The target was a nitroreductase/quinone reductase family protein from an unclassified Nocardioides.

Target sequence: MAVFGHTPLTRLANRRLTRMVGRGRGPSFIRLLTVTGRRTGRPHTTPVVPVVRGADRWLVAAYGEVGWVRNARAAGVVTLSRGDTAETLRAVEVGPAEAVPVLRAYRALRPAGWVVRSHLAFGPRSSDAEIAAVAARHPVFRLVPR

Starting antibody Fv, numbered sequentially along each chain: VH: QVQLVQSGAEVKKPGSSVKVSCKASGYTSIFDDAHWVRQAPGQGLEWIGYINPNFGLLEYNQKFKDKATITADESTNTAYMELSSLRSEDTAVYYCARGPGVAIYWGQGTLVTVSS VL: DIQMTQSPSTLSASVGDRVTITCSASSSIEDVHWYQQKPGKAPKLLIYTTDNLASGVPARFSGSGSGTEFTLTISSLQPDDFATYYCHQTEDDPSTFGQGTKVEVK

Predicted starting complex, target first:
Amino acid sequence: MAVFGHTPLTRLANRRLTRMVGRGRGPSFIRLLTVTGRRTGRPHTTPVVPVVRGADRWLVAAYGEVGWVRNARAAGVVTLSRGDTAETLRAVEVGPAEAVPVLRAYRALRPAGWVVRSHLAFGPRSSDAEIAAVAARHPVFRLVPR
Amino acid sequence: QVQLVQSGAEVKKPGSSVKVSCKASGYTSIFDDAHWVRQAPGQGLEWIGYINPNFGLLEYNQKFKDKATITADESTNTAYMELSSLRSEDTAVYYCARGPGVAIYWGQGTLVTVSS
Amino acid sequence: DIQMTQSPSTLSASVGDRVTITCSASSSIEDVHWYQQKPGKAPKLLIYTTDNLASGVPARFSGSGSGTEFTLTISSLQPDDFATYYCHQTEDDPSTFGQGTKVEVK
């Protein structure tokens, strides 16, 4: 947490998204991610854009190893919610072979990929090997029913 | 820097309608909403509603739901507000503004005068 | 709806005075924003999220508060500061402004 600064406007934007999505409003592709804090035991909630491919879903750590990533590793379970619906899922960190196509899909999302592409050190023409190297700094979790 | 330029002042008769435009130039965030705010003569600021076409968001203050229609043209980075069934009490300066709820950038205002 | 009530409605002050404007919310909120407006001009953002100065705003402006009570302070009033000031909440729709506080020359 202290490694990365937060701008007041970015925090305001995220609080606004969190309120809208919590009421079942706002962009339909956004979910609230809730994870038990590994040190506090308290829930921490943040808006996320899951990568969806058929029945499968993933979370991408676009900003690297931030608090929710460490909490998800420790807890092994997360909650995705929107409005009155919520589901508890196992969060399974994946290796580079599975992470590469997920990172490509994430970067290509509109508008979420546009927001984060400056933080992902690869482009649309990058090789799988280049993206696999990036995956080391951007953990990917597969979301699996409990 | 973002600049917001609104269409010019309008003089309208009761019962007619008016459409105000607000063109943004410079860099805008995809998280920024395009807001409309009213200021009647000698009075304070009153929020009308906002649109964010990037996220498909459109919300109105209930007071203005039957009065105002907010639209946007993403390709020209222009927001619009149409006021219908104009009455003398609709006489006001109408501002557009941009920001993530907070109004960071403001247009110059458009005076709409409704008189018989 | 969250109502924002400013106090005072009008304030007479002299250059060099310390000016304090308060804004009360009808229910607890995290942050307010403050705008300055001069006659015939659009509002200008002064402070966002309670205590962050907008770009180009002089350091004599400051904000504070939490819950339902927020303040804007001008530590030493300057001639350029005679204007109307508005607080604004953006945490619940409809977003709402205070009724305004006119700071005028004594």
């Amino acid at each position: 947490m202290a490694v990365f600064g937060h701008t007041p406007l970015t925090r305001l934007a995220n609080r606004r998204l969190t309120r809208m999505v919590g009421r079942g409003r706002g962009p339909s592709f956004i979910r609230l991610l809730t994870v038990t804090g590994r040190r506090t035991g308290r829930p921490h909630t943040t808006p996320v854009v899951p990568v969806v491919r058929g029945a499968d879903r993933w979370l991408v750590a676009a900003y690297g190893e931030v608090g929710w990533v460490r909490n998800a590793r420790a807890a092994g379970v997360v909650t995705l919610s929107r409005g009155d619906t919520a589901e508890t899922l196992r969060a399974v960190e994946v290796g580079p072979a599975e992470a590469v196509p997920v990172l490509r899909a994430y970067r290509a999302l509109r508008p979420a990929g546009w927001v984060v592409r400056s933080h992902l050190a690869f482009g649309p023409r990058s090789s799988d090997a280049e993206i696999a190297a990036v995956a080391a700094r951007h953990p990917v979790f597969r979301l699996v029913p409990r | 820097q973002v600049q917001l330029v609104q269409s010019g002042a309008e003089v309208k008769k009761p019962g007619s309608s008016v459409k105000v435009s607000c063109k943004a130039s410079g860099y805008t965030s995809i998280f920024d909403d395009a807001h409309w705010v009213r200021q009647a003569p000698g009075q304070g600021l009153e929020w009308i509603g906002y649109i964010n076409p990037n996220f498909g968001l459109l919300e109105y203050n209930q007071k203005f739901k039957d009065k105002a229609t907010i639209t946007a043209d993403e390709s020209t980075n222009t927001a619009y507000m149409e006021l219908s069934s104009l009455r003398s009490e609709d006489t006001a300066v109408y501002y557009c503004a941009r920001g993530p709820g907070v109004a960071i950038y403001w247009g110059q205002g458009t005076l709409v005068t409704v008189s018989s | 709806d969250i109502q924002m009530t400013q106090s005072p409605s009008t304030l007479s002050a002299s250059v060099g005075d310390r000016v304090t404007i308060t804004c009360s919310a009808s229910s607890s909120i995290e942050d307010v924003h403050w705008y300055q407006q001069k006659p015939g001009k659009a509002p200008k953002l002064l402070i966002y999220t309670t205590d962050n100065l907008a770009s180009g705003v002089p350091a004599r402006f400051s904000g504070s508060g939490s819950g339902t009570e927020f303040t804007l302070t001008i530590s030493s009033l300057q001639p350029d500061d005679f204007a109307t000031y508005y607080c604004h909440q953006t945490e619940d729709d409809p977003s709402t402004f205070g009724q305004g506080t006119k700071v005028e020359v004594k």

All structures and outcomes came from computing and comparing model complexes, not from measurement.

## Variant 1

VH D33->W and VL E91->W replaced two acids with large aromatics. VH D33 had formed a salt bridge with target R16, while VL E91 had lain against target R19 and made a backbone hydrogen bond to it.

The prediction was essentially no change in binding, so the starting design stayed. VH W33 met target F4, and VL W91 kept the contacts with R19. Target R16 found new partners in VL T90 and D93, which may have offset its lost salt bridge.

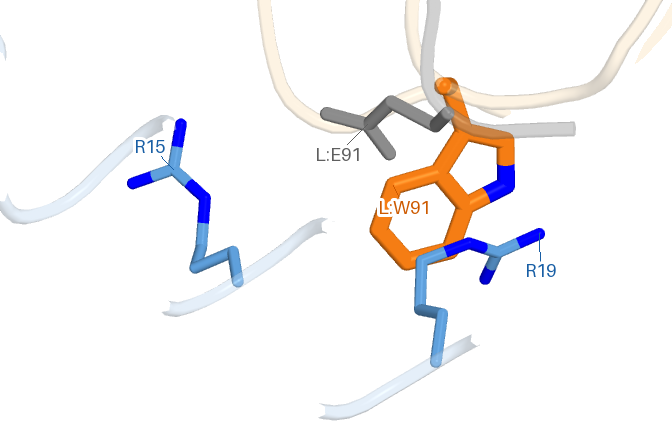
VL E91->W beside target R15 and R19, with the old side chain gray, the new one orange and target residues blue. Only one of the repeated predictions is pictured each time, with dashes for its possible hydrogen bonds; a bond that most other predictions lack is treated as absent in the text.

## Variant 2

VH A103->L was paired with VL E91->D. The alanine had no stable target contact, and the glutamate had engaged target R19.

This variant was predicted to associate more readily and became the best design so far. VH L103 stayed off the target, while VL D91 kept the backbone hydrogen bond. VL D93 gained a salt bridge with target R19, and VH E59 reached target M20. The shorter acid may have helped its loop settle against the arginine-rich helix, although neither replacement was tested alone.

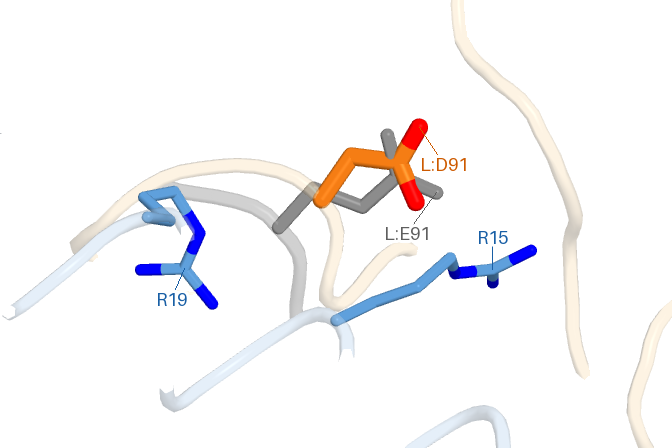
VL E91->D beside target R15 and R19.

## Variant 3

VH G99->H came with two reversions, VH L103->A and VL D91->E. Of the old residues, only VL D91 had held a steady contact, its backbone hydrogen bond to target R19.

With these introduced, predicted affinity fell sharply, and no reliable binding pose emerged. Since the reversions restored the starting sequence, which did have a defined interface, suspicion fell on the histidine. The loop may have needed glycine's small size or flexibility.

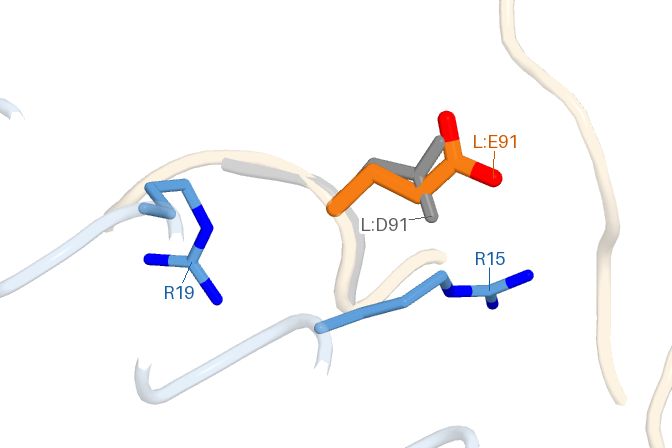
VL D91->E near target R15 and R19, with the variant overlaid on the earlier design's pose.

## Variant 4

VH V102->I enlarged a residue that had touched target L12, and VL D92->Y replaced the salt-bridge partner of target R23.

Modelled target engagement was greatly reduced relative to the best design so far, and the antibody could not be placed with confidence. A lost charge pair, a poorer fit against the helix, or both could have been responsible.

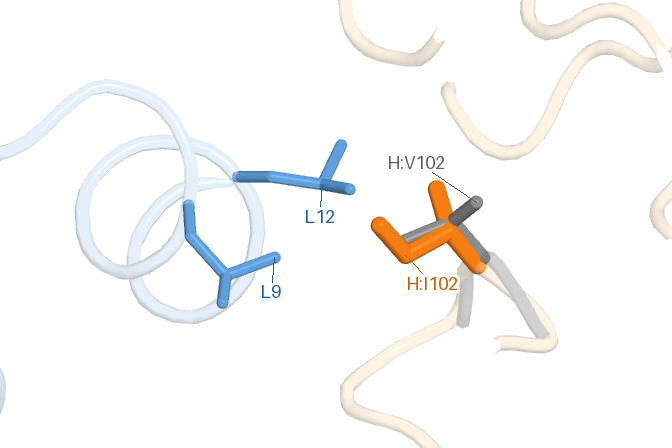
VH V102->I near target L9 and L12.

## Variant 5

This variant combined VH G99->S, VL Y48->F and VL T49->I. The glycine had made no steady contact, the framework tyrosine had touched target L9, and the threonine had touched target L12.

Their computed effect was to reduce binding. Both new VL residues kept those contacts and also reached target P8, so the contacts did not explain the decline. Losing the VL hydroxyls or stiffening the VH loop may have carried a cost.

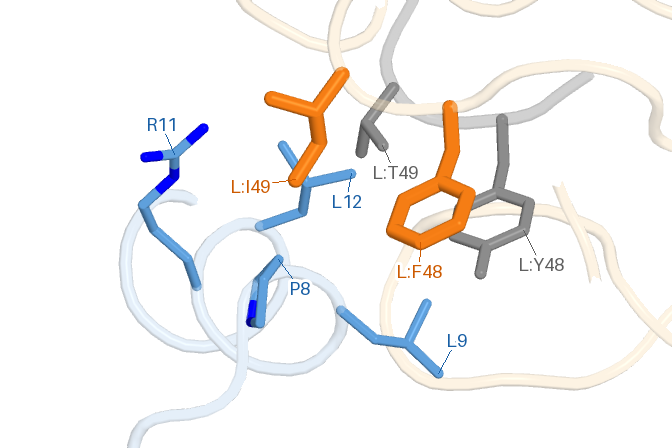
VL T49->I and Y48->F beside target P8, L9, R11 and L12.

## Variant 6

The replacements were VH I30->A, F55->L and P100->L. VH I30 had touched target V115, and VH P100 target A13. VH F55 had nestled among target V3, F4, P27, I30 and P111.

The prediction was weaker binding. VH A30 now met target W114 and VH L100 met target L9, while VH L55 retained only target P111. Leucine probably covered this hydrophobic patch less well than the aromatic ring, though the other replacements may have contributed.

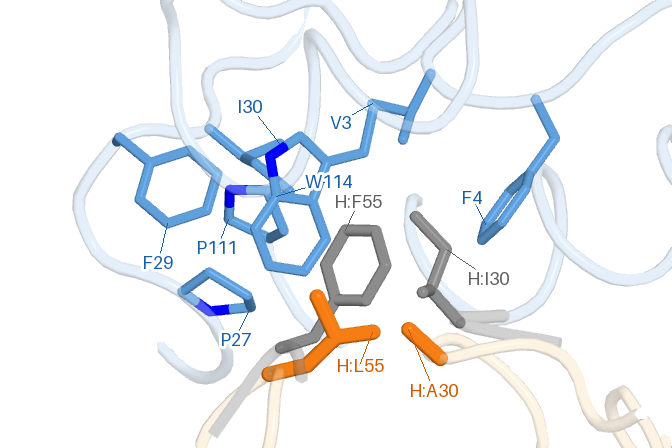
VH F55->L and I30->A among target V3, F4, P27, F29, I30, P111 and W114.

## Variant 7

VH F55->E, VL D31->E and VL D93->Y were made together. The phenylalanine had occupied the hydrophobic patch, and the aspartates had paired with target R15 and R19, respectively.

The variant was expected to associate far less readily than the best design so far, and its pose was uncertain. Placing a charge among nonpolar residues and removing an arginine's partner were both plausible causes.

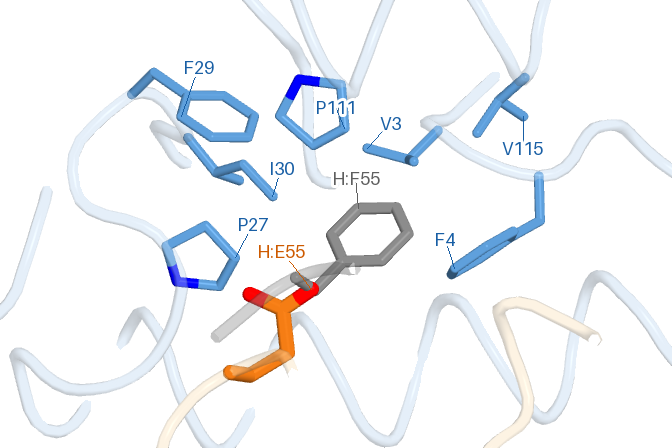
VH F55->E near target V3, F4, P27, F29, I30, P111 and V115.

## Variant 8

VH I30->A was combined with VH L57->M and VL N52->H. The isoleucine had touched target V115, the leucine had rested on target M20 and P27, and the asparagine had only grazed target P8.

With these in place, predicted affinity rose, and all three were carried forward. VH M57 kept the leucine's partners, VL H52 sat against target P8, and VH A30 made only glancing contacts. VH F55 also reached target F29. A flexible methionine and a broader histidine ring may have fitted better, but no single replacement could be credited.

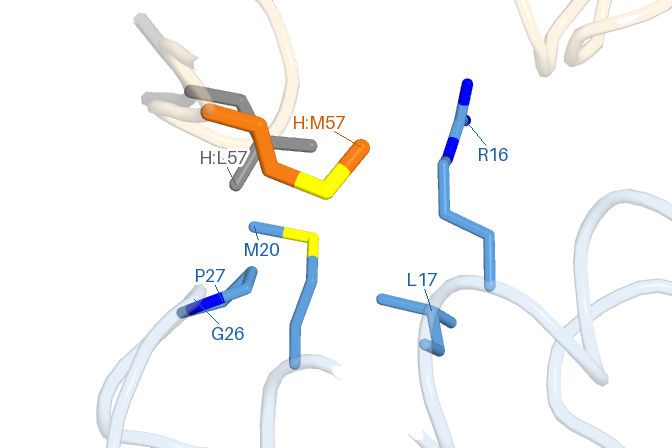
VH L57->M beside target R16, L17, M20, G26 and P27.

## Variant 9

VH Y50->M, VL H33->M and VL H52->K exchanged rings for flexible chains. The old residues had lain against target R16, L12 and P8, respectively.

Computed engagement was lower than for the best design so far. Both methionines kept the old partners, but VL K52 only brushed target P8, and target R16 switched its salt bridge from VH D33 to VL D93. The rigid rings may have held this surface in a better arrangement.

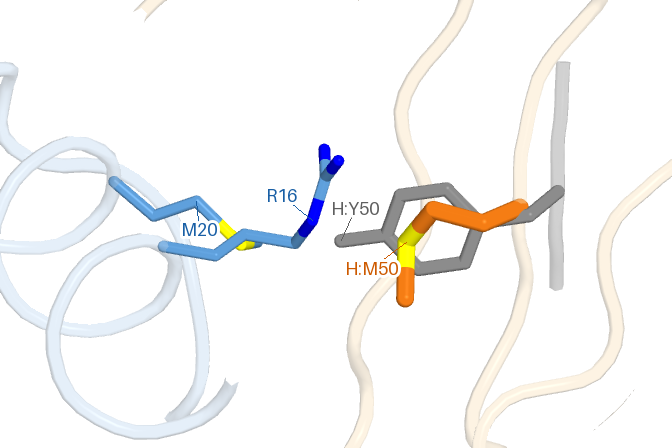
VH Y50->M beside target R16 and M20.

## Variant 10

VH V102->I was tried alone, at the valine that had touched target L12.

Its predicted effect was a large reduction in binding. The isoleucine touched both target L9 and L12, but VH Y50 lost target R16, and VH F55 lost target V3 and V115. The added bulk may have nudged the antibody away from other contacts. This replacement could therefore have accounted for variant 4, leaving the role of VL D92 unresolved.

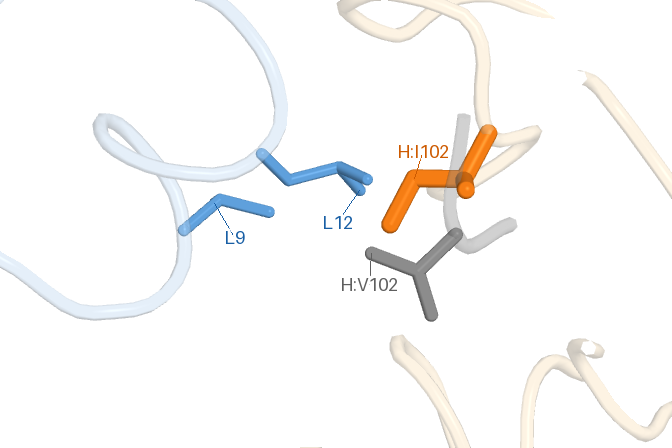
VH V102->I beside target L9 and L12.

## Variant 11

VH I104->Y put an aromatic ring where isoleucine had rested against target L9.

The prediction was a loss of binding strength. Tyrosine made no lasting target contact, and a new salt bridge between VL E30 and target R15 did not compensate. The larger, more polar side chain probably fitted poorly beside the leucine.

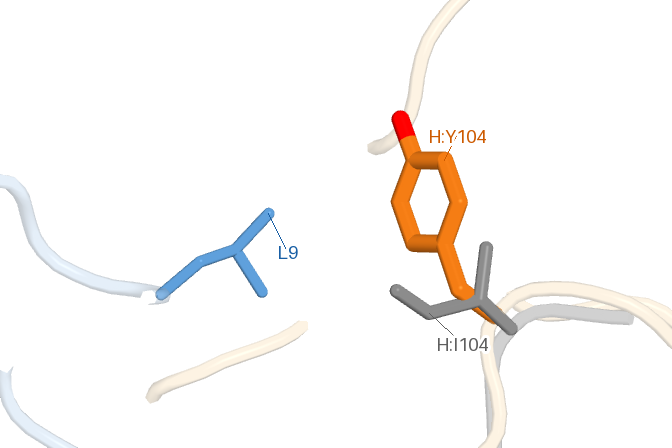
VH I104->Y near target L9.

## Variant 12

This variant carried VH D33->K, Y50->T and I104->L. The aspartate and tyrosine had both held target R16, by salt bridge and by packing, and the isoleucine had touched target L9.

It was predicted to associate much less readily, with no dependable pose. Variant 1 had tolerated a neutral residue at VH 33, so repulsion between lysine and target R16 seemed likelier than salt-bridge loss alone. The other replacements could also have mattered.

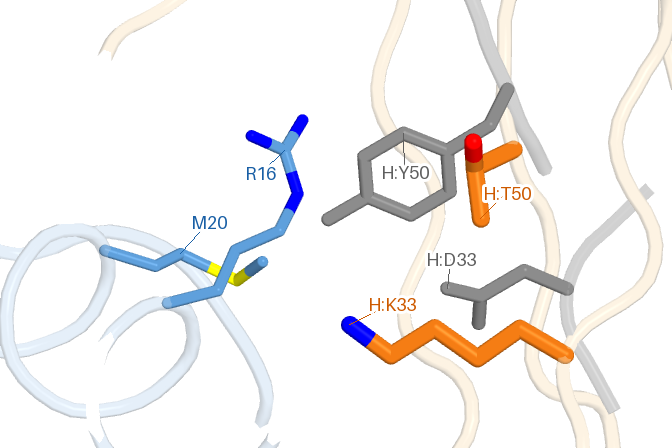
VH D33->K and Y50->T near target R16 and M20.

## Variant 13

VL S95->Y enlarged a residue that had made no consistent target contact.

With tyrosine introduced, predicted affinity held steady, and serine was retained. The ring only skimmed target R16 and R19. VL D92 gained contact with target R19 as VL D93 lost its salt bridge there, suggesting that gains and losses roughly cancelled.

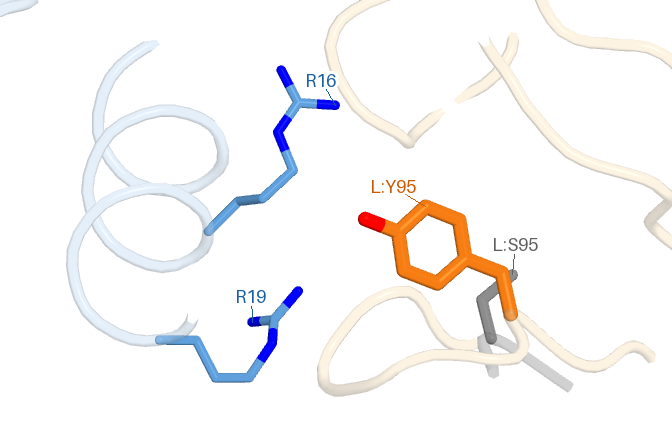
VL S95->Y near target R16 and R19.

## Variant 14

VL D93->Y alone replaced an aspartate that had formed a salt bridge with target R19.

Modelled engagement dropped far below that of the best design so far, and no convincing pose was found. Lost charge, added bulk or both probably disrupted the acidic loop's fit against the arginines. This replacement may also have been enough to explain variant 7.

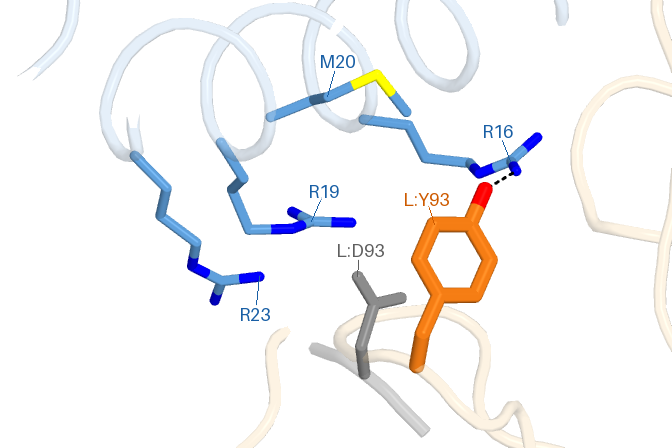
VL D93->Y near target R16, R19, M20 and R23.

## Variant 15

The replacements were VH T28->D, Y50->S and E59->R. The threonine had no steady contact, the tyrosine had lain against target R16, and the glutamate had touched target M20 while pairing with target R25.

The prediction was much weaker binding, with the pose unresolved. An arginine facing target R25 probably caused repulsion, and serine could hardly supply tyrosine's packing surface, but these effects were not separated.

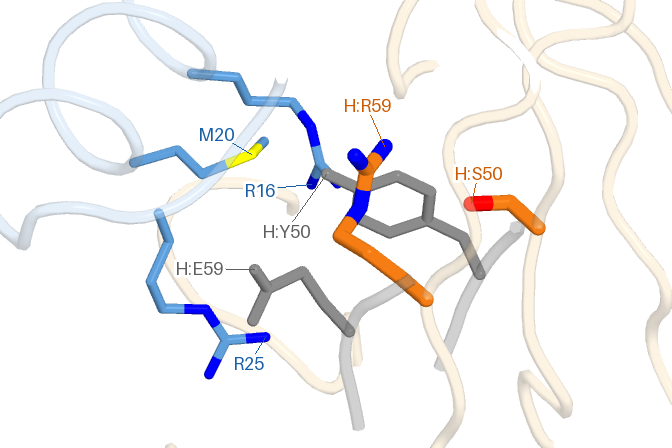
VH E59->R and Y50->S near target R16, M20 and R25.

## Variant 16

VH G101->V added a side chain where glycine had only grazed target R16.

Its computed effect was to improve binding, and it was kept. Valine settled against target L12, A13 and R16, probably filling space along the helix. VH V102 shifted from target L12 to L9, while VH P100 and I104 lost their contacts with target A13 and L9, respectively.

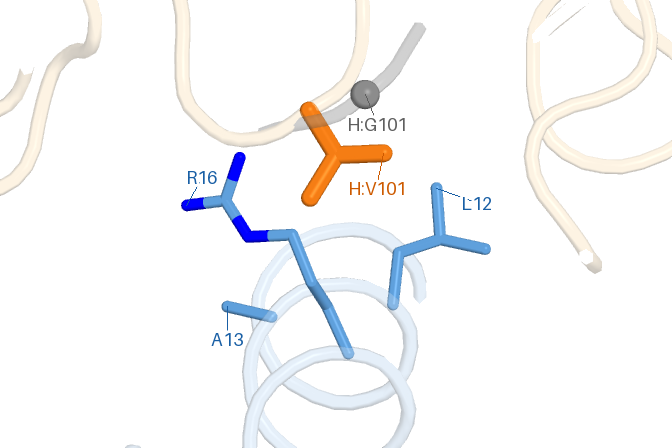
VH G101->V beside target L12, A13 and R16.

## Final design

Variant 16 was the best overall, with predicted binding far better than at the start and a confidently modelled interface. It carried VH I30->A, L57->M, G101->V and A103->L, plus VL N52->H and E91->D.

Final sequence: VH: QVQLVQSGAEVKKPGSSVKVSCKASGYTSAFDDAHWVRQAPGQGLEWIGYINPNFGMLEYNQKFKDKATITADESTNTAYMELSSLRSEDTAVYYCARGPVVLIYWGQGTLVTVSS VL: DIQMTQSPSTLSASVGDRVTITCSASSSIEDVHWYQQKPGKAPKLLIYTTDHLASGVPARFSGSGSGTEFTLTISSLQPDDFATYYCHQTDDDPSTFGQGTKVEVK

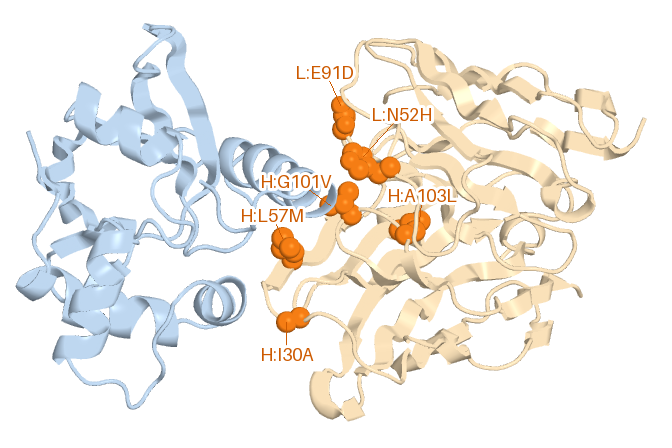
The whole final complex, with the target pale blue, the binder pale orange and side chains that differ from the start as orange spheres.

## What the predictions favored

The predictions favored acids facing the target's arginines. VL D31 paired with target R11 and R15, VL D91 with R15, VL D92 with R23, and VL D93 with R19, R23 and R25. VH D33 and E59 paired with target R16 and R25, respectively. The evidence was most direct for VL D93.

Along target P8, L9, L12 and A13, they favored compact valines at VH 101 and 102, alongside VL H33, Y48, T49 and H52. Elsewhere, aromatic VH F55 covered the hydrophobic patch around target F4, P27 and P111, nonpolar VH M57 met target M20 and P27, and the VH Y50 ring lay against target R16.

The clearest replacements to avoid were VH V102->I, VL D93->Y and, less severely, VH I104->Y. Positive charges at VH 33 or 59 and replacements of VH Y50, F55 or G99 were also disfavored, though tested only in combinations. Fit appeared to matter more than size: added bulk improved predicted binding at VH 101 but sharply reduced it at neighboring VH 102.